# Edits to a minibinder against a ubiquinone biosynthesis O-methyltransferase

The target was the ubiquinone biosynthesis O-methyltransferase of *Dechloromonas aromatica*.

Target sequence: MLNADQAELDKFGELAHRWWDPNSEFKPLHDINPLRIDWIDQAISLAGKRVLDVGCGGGLLSEGMAVRGANVTGIDLSEKPLGVAKLHLLETGQKVDYRKISVEELAEQMPGEFDAVTCLEMLEHVPNPSSVITACARLVKPGGQVFLSTLNRNPKSYLFAVIGAEYVLQMLPKGTHDYARFIKPSELARWAKMANLEPEELVGMSYNPLTKKYSLGKDTSVNYLMRTIRHV

Starting binder sequence: SLSLEERKEKVRELLEFMKEYIRENGDSDVVQEKFAKLTLIFMQMNPEYGAAFYRLVENGEISDELVDFMVEFLQ

In silico complex, binder last:
Amino acid sequence: MLNADQAELDKFGELAHRWWDPNSEFKPLHDINPLRIDWIDQAISLAGKRVLDVGCGGGLLSEGMAVRGANVTGIDLSEKPLGVAKLHLLETGQKVDYRKISVEELAEQMPGEFDAVTCLEMLEHVPNPSSVITACARLVKPGGQVFLSTLNRNPKSYLFAVIGAEYVLQMLPKGTHDYARFIKPSELARWAKMANLEPEELVGMSYNPLTKKYSLGKDTSVNYLMRTIRHV
Amino acid sequence: SLSLEERKEKVRELLEFMKEYIRENGDSDVVQEKFAKLTLIFMQMNPEYGAAFYRLVENGEISDELVDFMVEFLQ
Repeated sequence: MLNADQAELDKFGELAHRWWDPNSEFKPLHDINPLRIDWIDQAISLAGKRVLDVGCGGGLLSEGMAVRGANVTGIDLSEKPLGVAKLHLLETGQKVDYRKISVEELAEQMPGEFDAVTCLEMLEHVPNPSSVITACARLVKPGGQVFLSTLNRNPKSYLFAVIGAEYVLQMLPKGTHDYARFIKPSELARWAKMANLEPEELVGMSYNPLTKKYSLGKDTSVNYLMRTIRHV
Repeated sequence: SLSLEERKEKVRELLEFMKEYIRENGDSDVVQEKFAKLTLIFMQMNPEYGAAFYRLVENGEISDELVDFMVEFLQ
């Protein structure tokens, strides 16, 4: 271990422990993670597969897929989440190849190298979602699968619906901006098809307050996951 | 336009309203479902901000981090 690795331990150690504690304030990420892993695994059988996790964050999905036997590369542009992800690998000894690189740049380096690509909860943050989808399609092998998820609803609009528009209007400054996008399933499907990805499955994520459990189902009104297959 | 401190004050008022709303209505299945989905949306946007929002929903905690996030989110 180099001195730089000790400095990262000092810098991100507490955040990494909270991030990876399934009973912490990060609990919702842990609750949904098995659903996403199972959904992917049922489609491609992860063991032995080479998988790219685009927007890997703190590494929950990447490590979950690696535990299932996948050879995982995780990419993100954000230093702090990647620091959390890398620190957790040191603690657990799991193998994931984490890189700070854009998906477009990686597509120039490694076209057609992955059996599957995941790009979950990232598209709403990028100025050009179509560019990201095209890059994912380039990175996956012909006949390989690309798994996508994003918001089907404006986050501010959902907040307004939850607490009542009149309260928000009284409190907000004029000219509020949306910095997070939402993408209709028909728009995502169109962009996928333009990139030679055929939509095969559409599911939503729901919460049951009686059981306090998330599940995949037919309600895509707030968020959704889309499985696509690259044309041969 | 509002100064940063004025925006933080308005955001704190909004967060106190949400805290009270959750306290008064938190037994409702519909309210629980809506706030769970909202928490997940914020987690998807930024995990640390979602975590701060989770603490508001679960514990009634309004942190400086949550205020900063909401100022940015509502701008």

All structures and outcomes below were computed predictions, and none was measured experimentally.

## Step 1: K34→Y

Binder K34, in helix 2, lay against target V162. Its replacement by tyrosine was predicted to be harmless but no better, and the starting design remained the running best. The ring kept V162 and also reached target Y158, a contact that apparently added little.

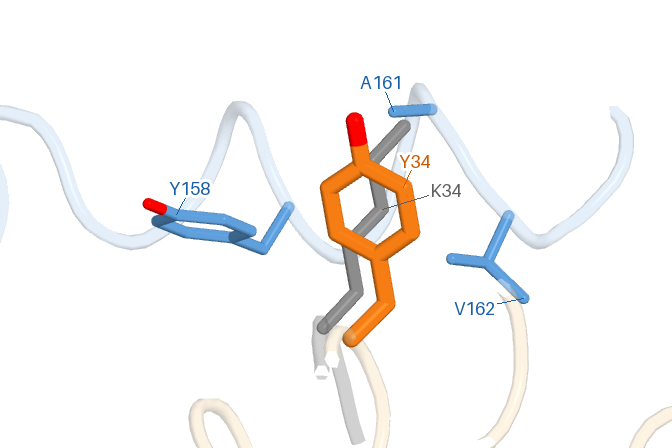
K34→Y, with the old side chain in gray, the new one in orange and target Y158, A161 and V162 in blue. Here and below, any dashes link polar atoms that lie close in one sampled model; the text counts only contacts that most of the models share.

## Step 2: F17→Y

This edit added a hydroxyl to binder F17, a helix 1 residue resting on target Y167. The variant was predicted to bind more tightly and became the running best. The tyrosine retained Y167, touched target I163 and hydrogen-bonded to its backbone. A polar tip may have suited this stretch of accessible target backbone.

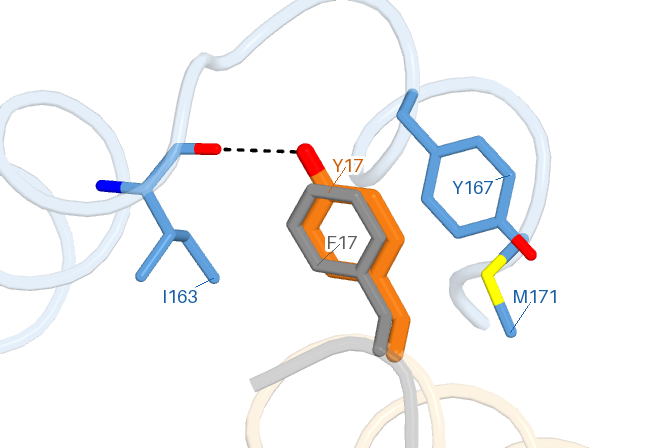
F17→Y beside target I163, Y167 and M171.

## Step 3: E13→K

The charge of binder E13, which touched target M171 from helix 1, was reversed. The design scored level with the running best, and the edit was dropped. Lysine met the same methionine, suggesting that this contact was indifferent to charge.

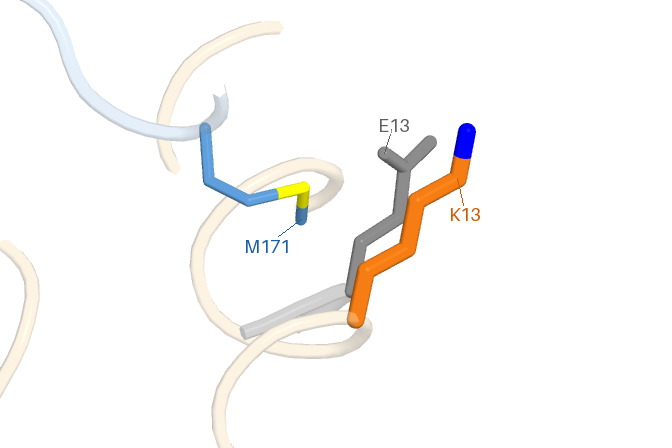
E13→K next to target M171.

## Step 4: K34→R

Arginine replaced binder K34, preserving the positive charge beside target V162. Predicted binding was essentially unchanged, so lysine stayed. Arginine also touched only V162, and together with the tyrosine result this pointed to a tolerant position.

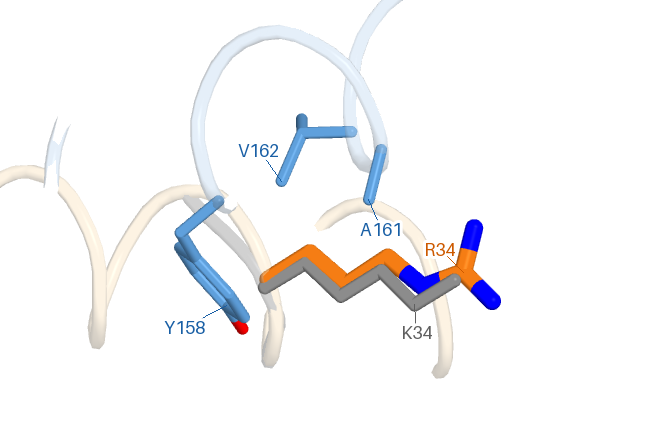
K34→R with target Y158, A161 and V162.

## Step 5: M18→V

Binder M18, in helix 1, contacted target I163 and was shortened to valine. The edit was predicted to be neutral and was not kept. Valine still reached I163, which may have been enough. Binder Y17 lost its hydrogen bond in this model, casting doubt on that bond's importance.

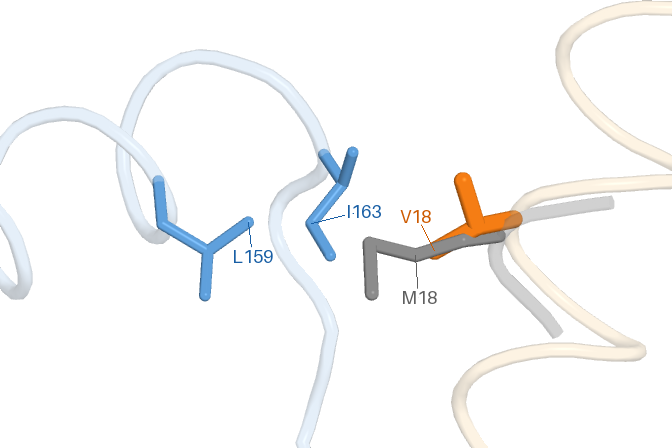
M18→V near target L159 and I163.

## Step 6: K10→L, Y17→R, L38→V and I41→R

In helix 1, binder K10 grazed target M171, while binder Y17 engaged target I163 and Y167. In helix 2, binder L38 met target Y158 and L159, and binder I41 sat among target L151, P155, Y158 and V222. With all four replaced, the design scored far below the running best and was discarded.

Binder L10 settled against M171, binder V38 kept the leucine's partners, and binder R17 traded the tyrosine's contacts for a hydrogen bond to the target G164 backbone. Binder R41 hydrogen-bonded to target N223 but lost P155 and Y158. A charge in that largely nonpolar pocket was a plausible cost, although no edit was isolated.

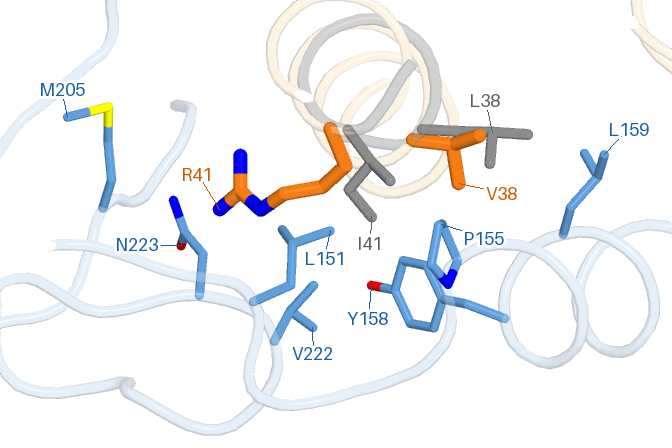
I41→R and L38→V among target L151, P155, Y158, L159, V222 and N223.

## Step 7: L74→I

Binder L74, in helix 4, touched target K156, F160 and L172. Exchanging it for its isomer was predicted to impair binding, and leucine was retained. Isoleucine kept L172, reached target M171 and made a backbone hydrogen bond to K156, but lost F160. Branching closer to the backbone probably fitted this surface less well.

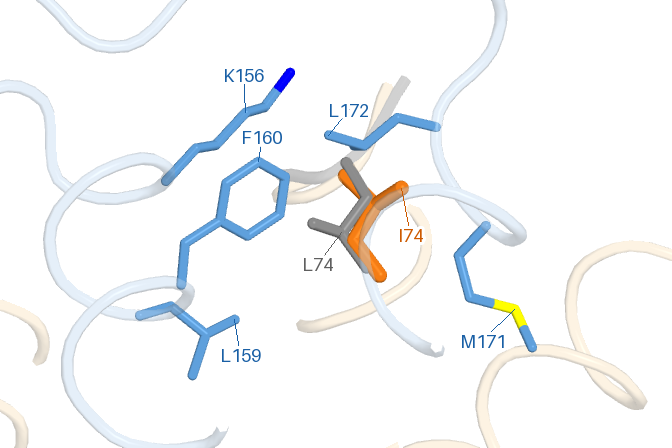
L74→I with target K156, F160, M171 and L172.

## Step 8: Y17→E

Glutamate replaced binder Y17, which had contacted target Y167 and I163 and hydrogen-bonded to the latter's backbone. The variant matched the running best in silico without displacing it. Glutamate kept only Y167, so neither the ring nor its hydrogen bond seemed essential. A new hydrogen bond from binder K10 to target Q170 may have compensated.

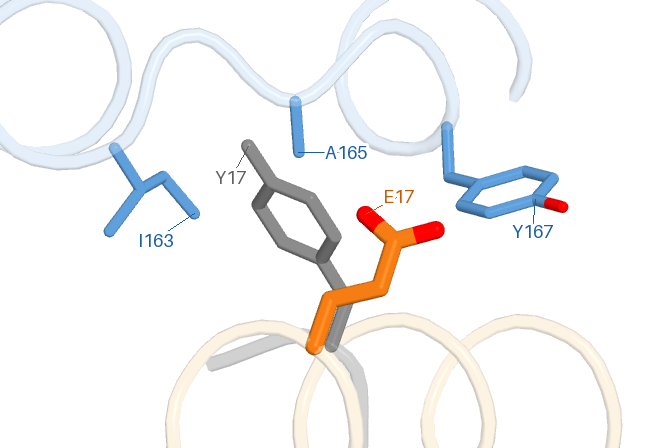
Y17→E beside target I163, A165 and Y167.

## Step 9: E48→W

Binder E48, in helix 3, touched target L15 and formed a salt bridge with target K80. With tryptophan there, the design slightly underperformed in silico and was set aside. The indole lay against target L15, F26 and K80. Its added nonpolar contact perhaps fell short of offsetting its bulk and the lost charge pair.

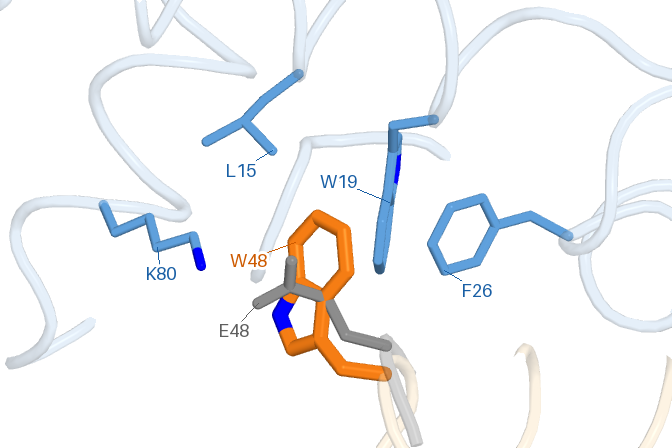
E48→W among target L15, W19, F26 and K80.

## Step 10: A51→N

Binder A51, in helix 3, sat against target E25 and F26 and was changed to asparagine. The variant was predicted to bind far more weakly and was rejected. It could not be placed reliably on the target, leaving no new contacts to interpret. A larger polar group may have been hard to accommodate so close to F26.

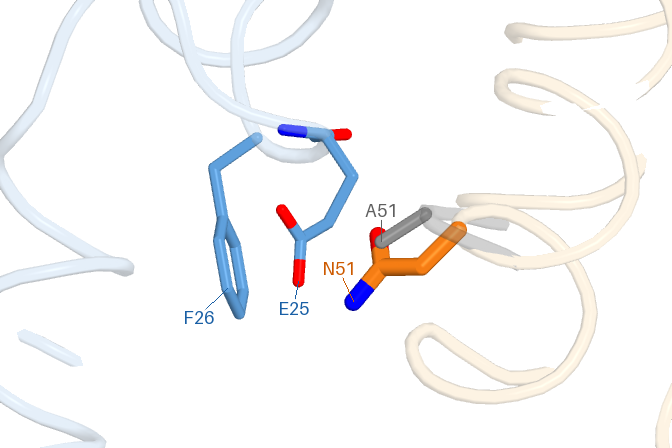
The site of A51→N, with target E25 and F26.

## Step 11: R7→V, M43→D, P47→M and F73→Q

Binder R7, in helix 1, had no consistent partner, whereas binder M43, in helix 2, touched target F26, P28 and L29. Binder P47, in helix 3, met target W19 and F26, and binder F73, in helix 4, met target P155, K156 and Y179. Together, the edits were predicted to be very harmful, and none was kept.

No dependable model of the complex emerged. Placing aspartate and glutamine against mostly nonpolar surfaces was a possible cause, but the individual effects could not be separated.

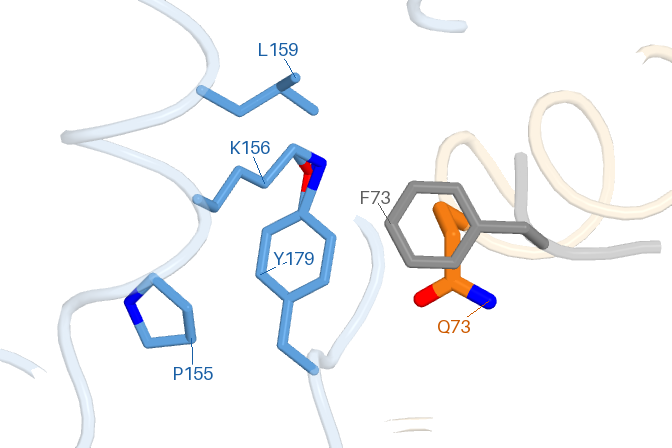
The site of F73→Q, with target P155, K156, L159 and Y179.

## Step 12: Y17→M

Binder Y17, the partner of target I163 and Y167, was changed to methionine. The prediction was that this probably impaired binding, and tyrosine stayed. Methionine left both partners for target V168. Since tyrosine and glutamate had fared better than phenylalanine and, tentatively, methionine, the site may have favored an oxygen-bearing tip.

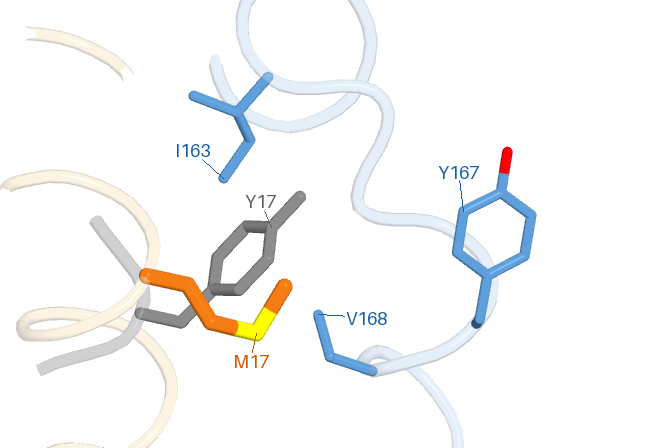
Y17→M near target I163, Y167 and V168.

## Step 13: Q44→H

Binder Q44, in helix 2, touched target E121 and made a backbone hydrogen bond to target H125. Histidine in its place scored about the same as the running best and was not adopted. It reproduced both interactions, as might be expected of a polar residue of similar size.

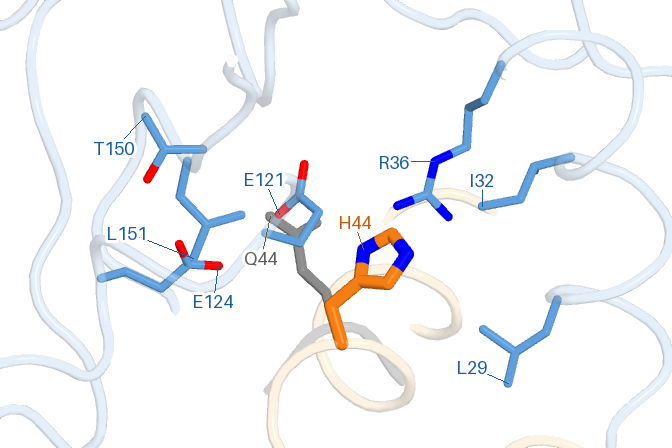
Q44→H with target E121, E124, T150 and L151 among the surrounding residues.

## Step 14: D29→P, K37→N, Q44→H and E48→F

In helix 2, binder D29 touched target P209, and binder K37 lay on target Y158 while forming a salt bridge with target D219. Binder Q44 engaged target E121 and H125, and binder E48 met target L15 and K80. The combined variant outperformed the running best in silico, and all four edits were carried forward.

Binder P29 stayed on P209, and binder N37 exchanged the salt bridge for a hydrogen bond to Y158. Binder H44 added target T150 and L151 and a hydrogen bond to target E124, while binder F48 spread over target L15, W19, F26, K80 and P81. No single edit could be credited, and Q44→H alone had been neutral.

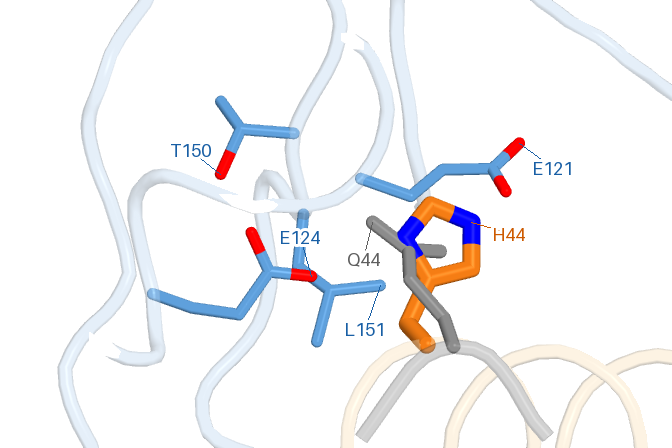
Q44→H beside target E121, E124, T150 and L151.

## Step 15: F48→E

Binder F48 was returned to glutamate, removing the ring from target L15, W19, F26, K80 and P81. The reversal was predicted to be harmless, though with no gain the running best kept phenylalanine. Glutamate touched L15 and restored the K80 salt bridge, apparently an even trade. The preceding improvement therefore more likely arose from D29→P, K37→N or a joint effect, perhaps involving Q44→H.

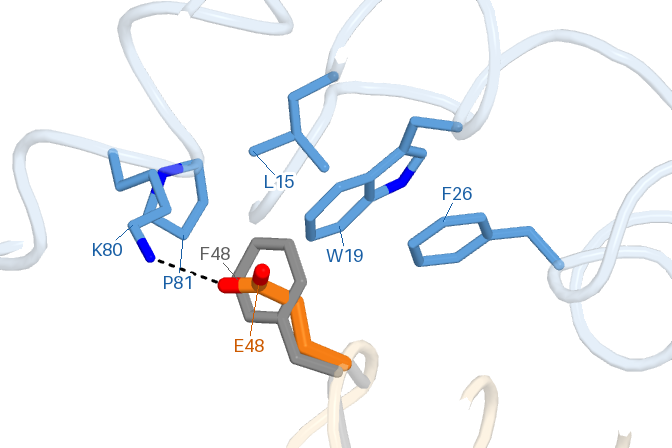
F48→E among target L15, W19, F26, K80 and P81.

## Step 16: E33→S, H44→Q, M45→Q and A51→P

In helix 2, binder E33 touched target P209, binder H44 engaged target E121, E124, H125, T150 and L151, and binder M45 met target H125 and P155. Binder A51 rested on target E25 and F26. Editing all four left predicted binding about the same, and the running best stood.

Binder S33 hydrogen-bonded to the target Y207 backbone and binder Q44 to E121, while binder Q45 kept P155. Binder P51 preserved both of alanine's contacts, suggesting that a compact nonpolar residue could fit where asparagine had not. Gains and losses among these edits might also have cancelled.

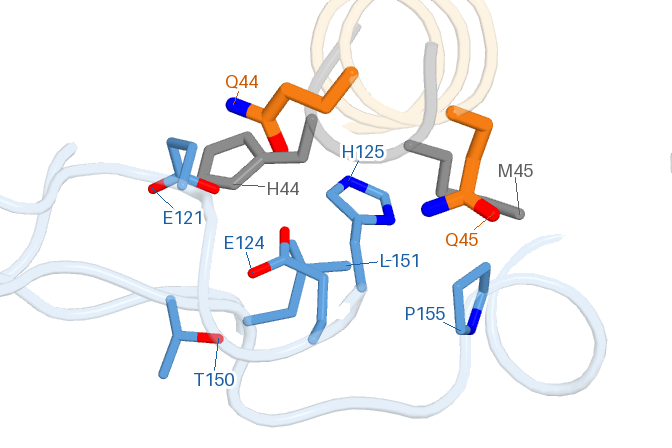
H44→Q and M45→Q with target E121, E124, H125, T150, L151 and P155.

## Step 17: M43→F

Binder M43 touched target P28 and L29, having lost target F26 in step 14. Substituting phenylalanine was predicted to improve binding, and this design became the running best. The ring reached all three residues, probably because a broad, rigid aromatic group covered this nonpolar patch better than a flexible chain.

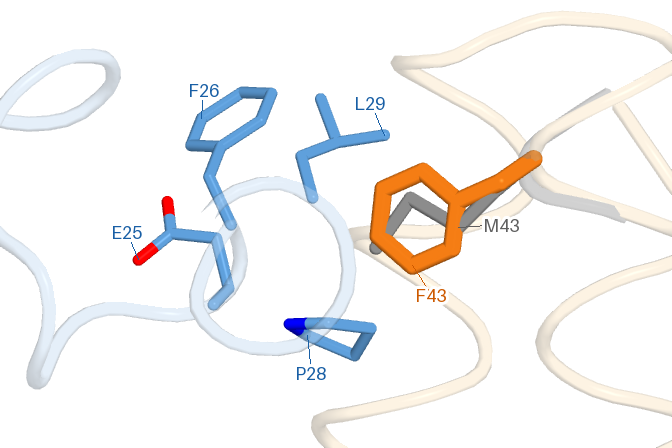
M43→F beside target E25, F26, P28 and L29.

## Step 18: L38→V

Binder L38, against target Y158 and L159, was shortened to valine, this time alone. The variant scored on a par with the running best, and leucine was retained. Valine held both contacts, which made it a less likely cause of the large drop in step 6, although the surrounding sequence differed.

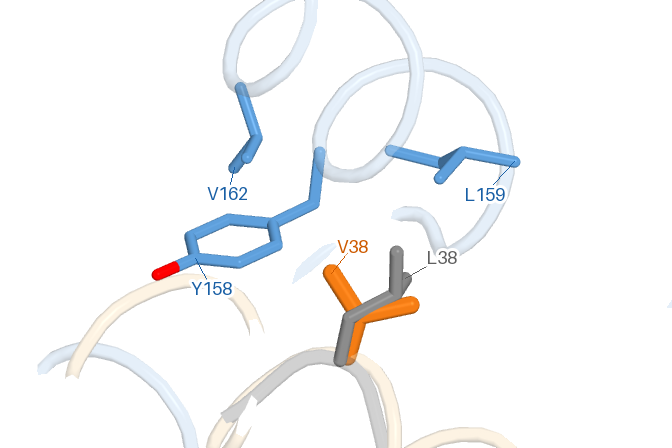
L38→V near target Y158, L159 and V162.

## Step 19: H44→I

Isoleucine replaced binder H44, which had touched target E121, T150 and L151 and hydrogen-bonded to target E124 and H125. The variant was predicted to bind more weakly and was not kept. Isoleucine preserved E121, L151 and the backbone bond to H125 but lost T150 and E124. Because glutamine had served without the E124 bond, the likelier problem was a nonpolar side chain beside acidic residues.

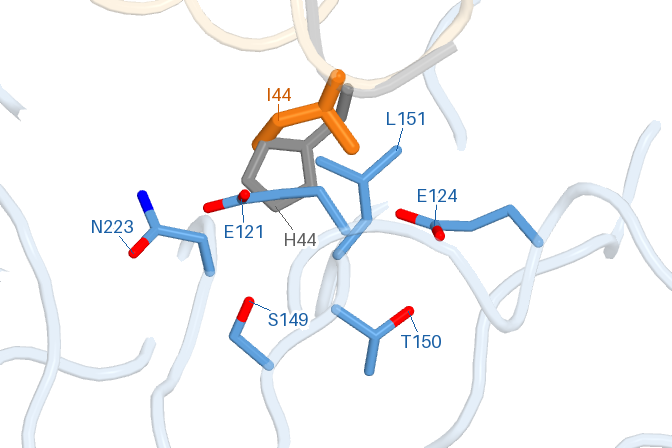
H44→I with target E121, E124, S149, T150, L151 and N223.

## The final design and what the predictions favored

The overall best design came from step 17 and carried F17→Y, D29→P, K37→N, M43→F, Q44→H and E48→F. It scored far above the starting design, and its interface was modelled with confidence.

Final binder sequence: SLSLEERKEKVRELLEYMKEYIRENGDSPVVQEKFANLTLIFFHMNPFYGAAFYRLVENGEISDELVDFMVEFLQ

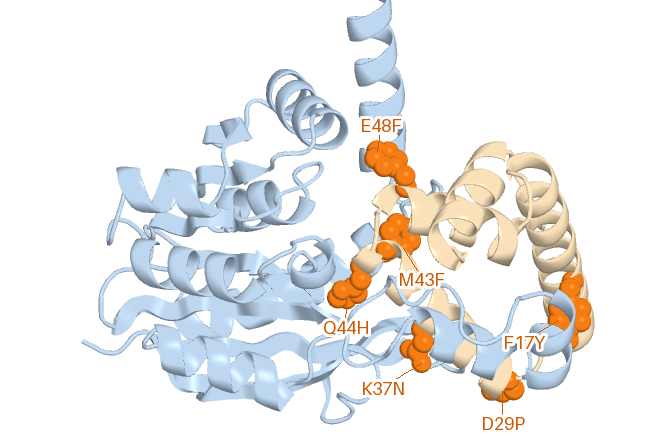
The final complex, with the target in pale blue, the binder in pale orange and side chains that differ from the start as orange spheres.

Binder helix 2 carried much of the interface. The predictions favored an aromatic ring at binder position 43, against target F26, P28 and L29, and a polar histidine or glutamine at position 44, near target E121 and E124. Binder I41 occupied the pocket formed by target L151, P155, Y158 and V222, and probably needed to stay nonpolar. Binder P29 and N37 were supported only as part of a group.

On the other binder helices, the predictions favored a compact nonpolar residue at position 51, leucine over isoleucine at 74, and tyrosine at 17, where glutamate did about as well. Position 48 accepted phenylalanine or glutamate, with tryptophan slightly behind. Binder positions 13, 18, 34 and 38 tolerated the single edits tried, and extra contacts did not by themselves mean tighter predicted binding.

Among single edits, the predictions argued most strongly against asparagine at binder position 51, plainly against isoleucine at 44 or 74, and tentatively against methionine at 17. They also suggested avoiding charge at the nonpolar binder positions 41 and 43, although that evidence came only from combined edits.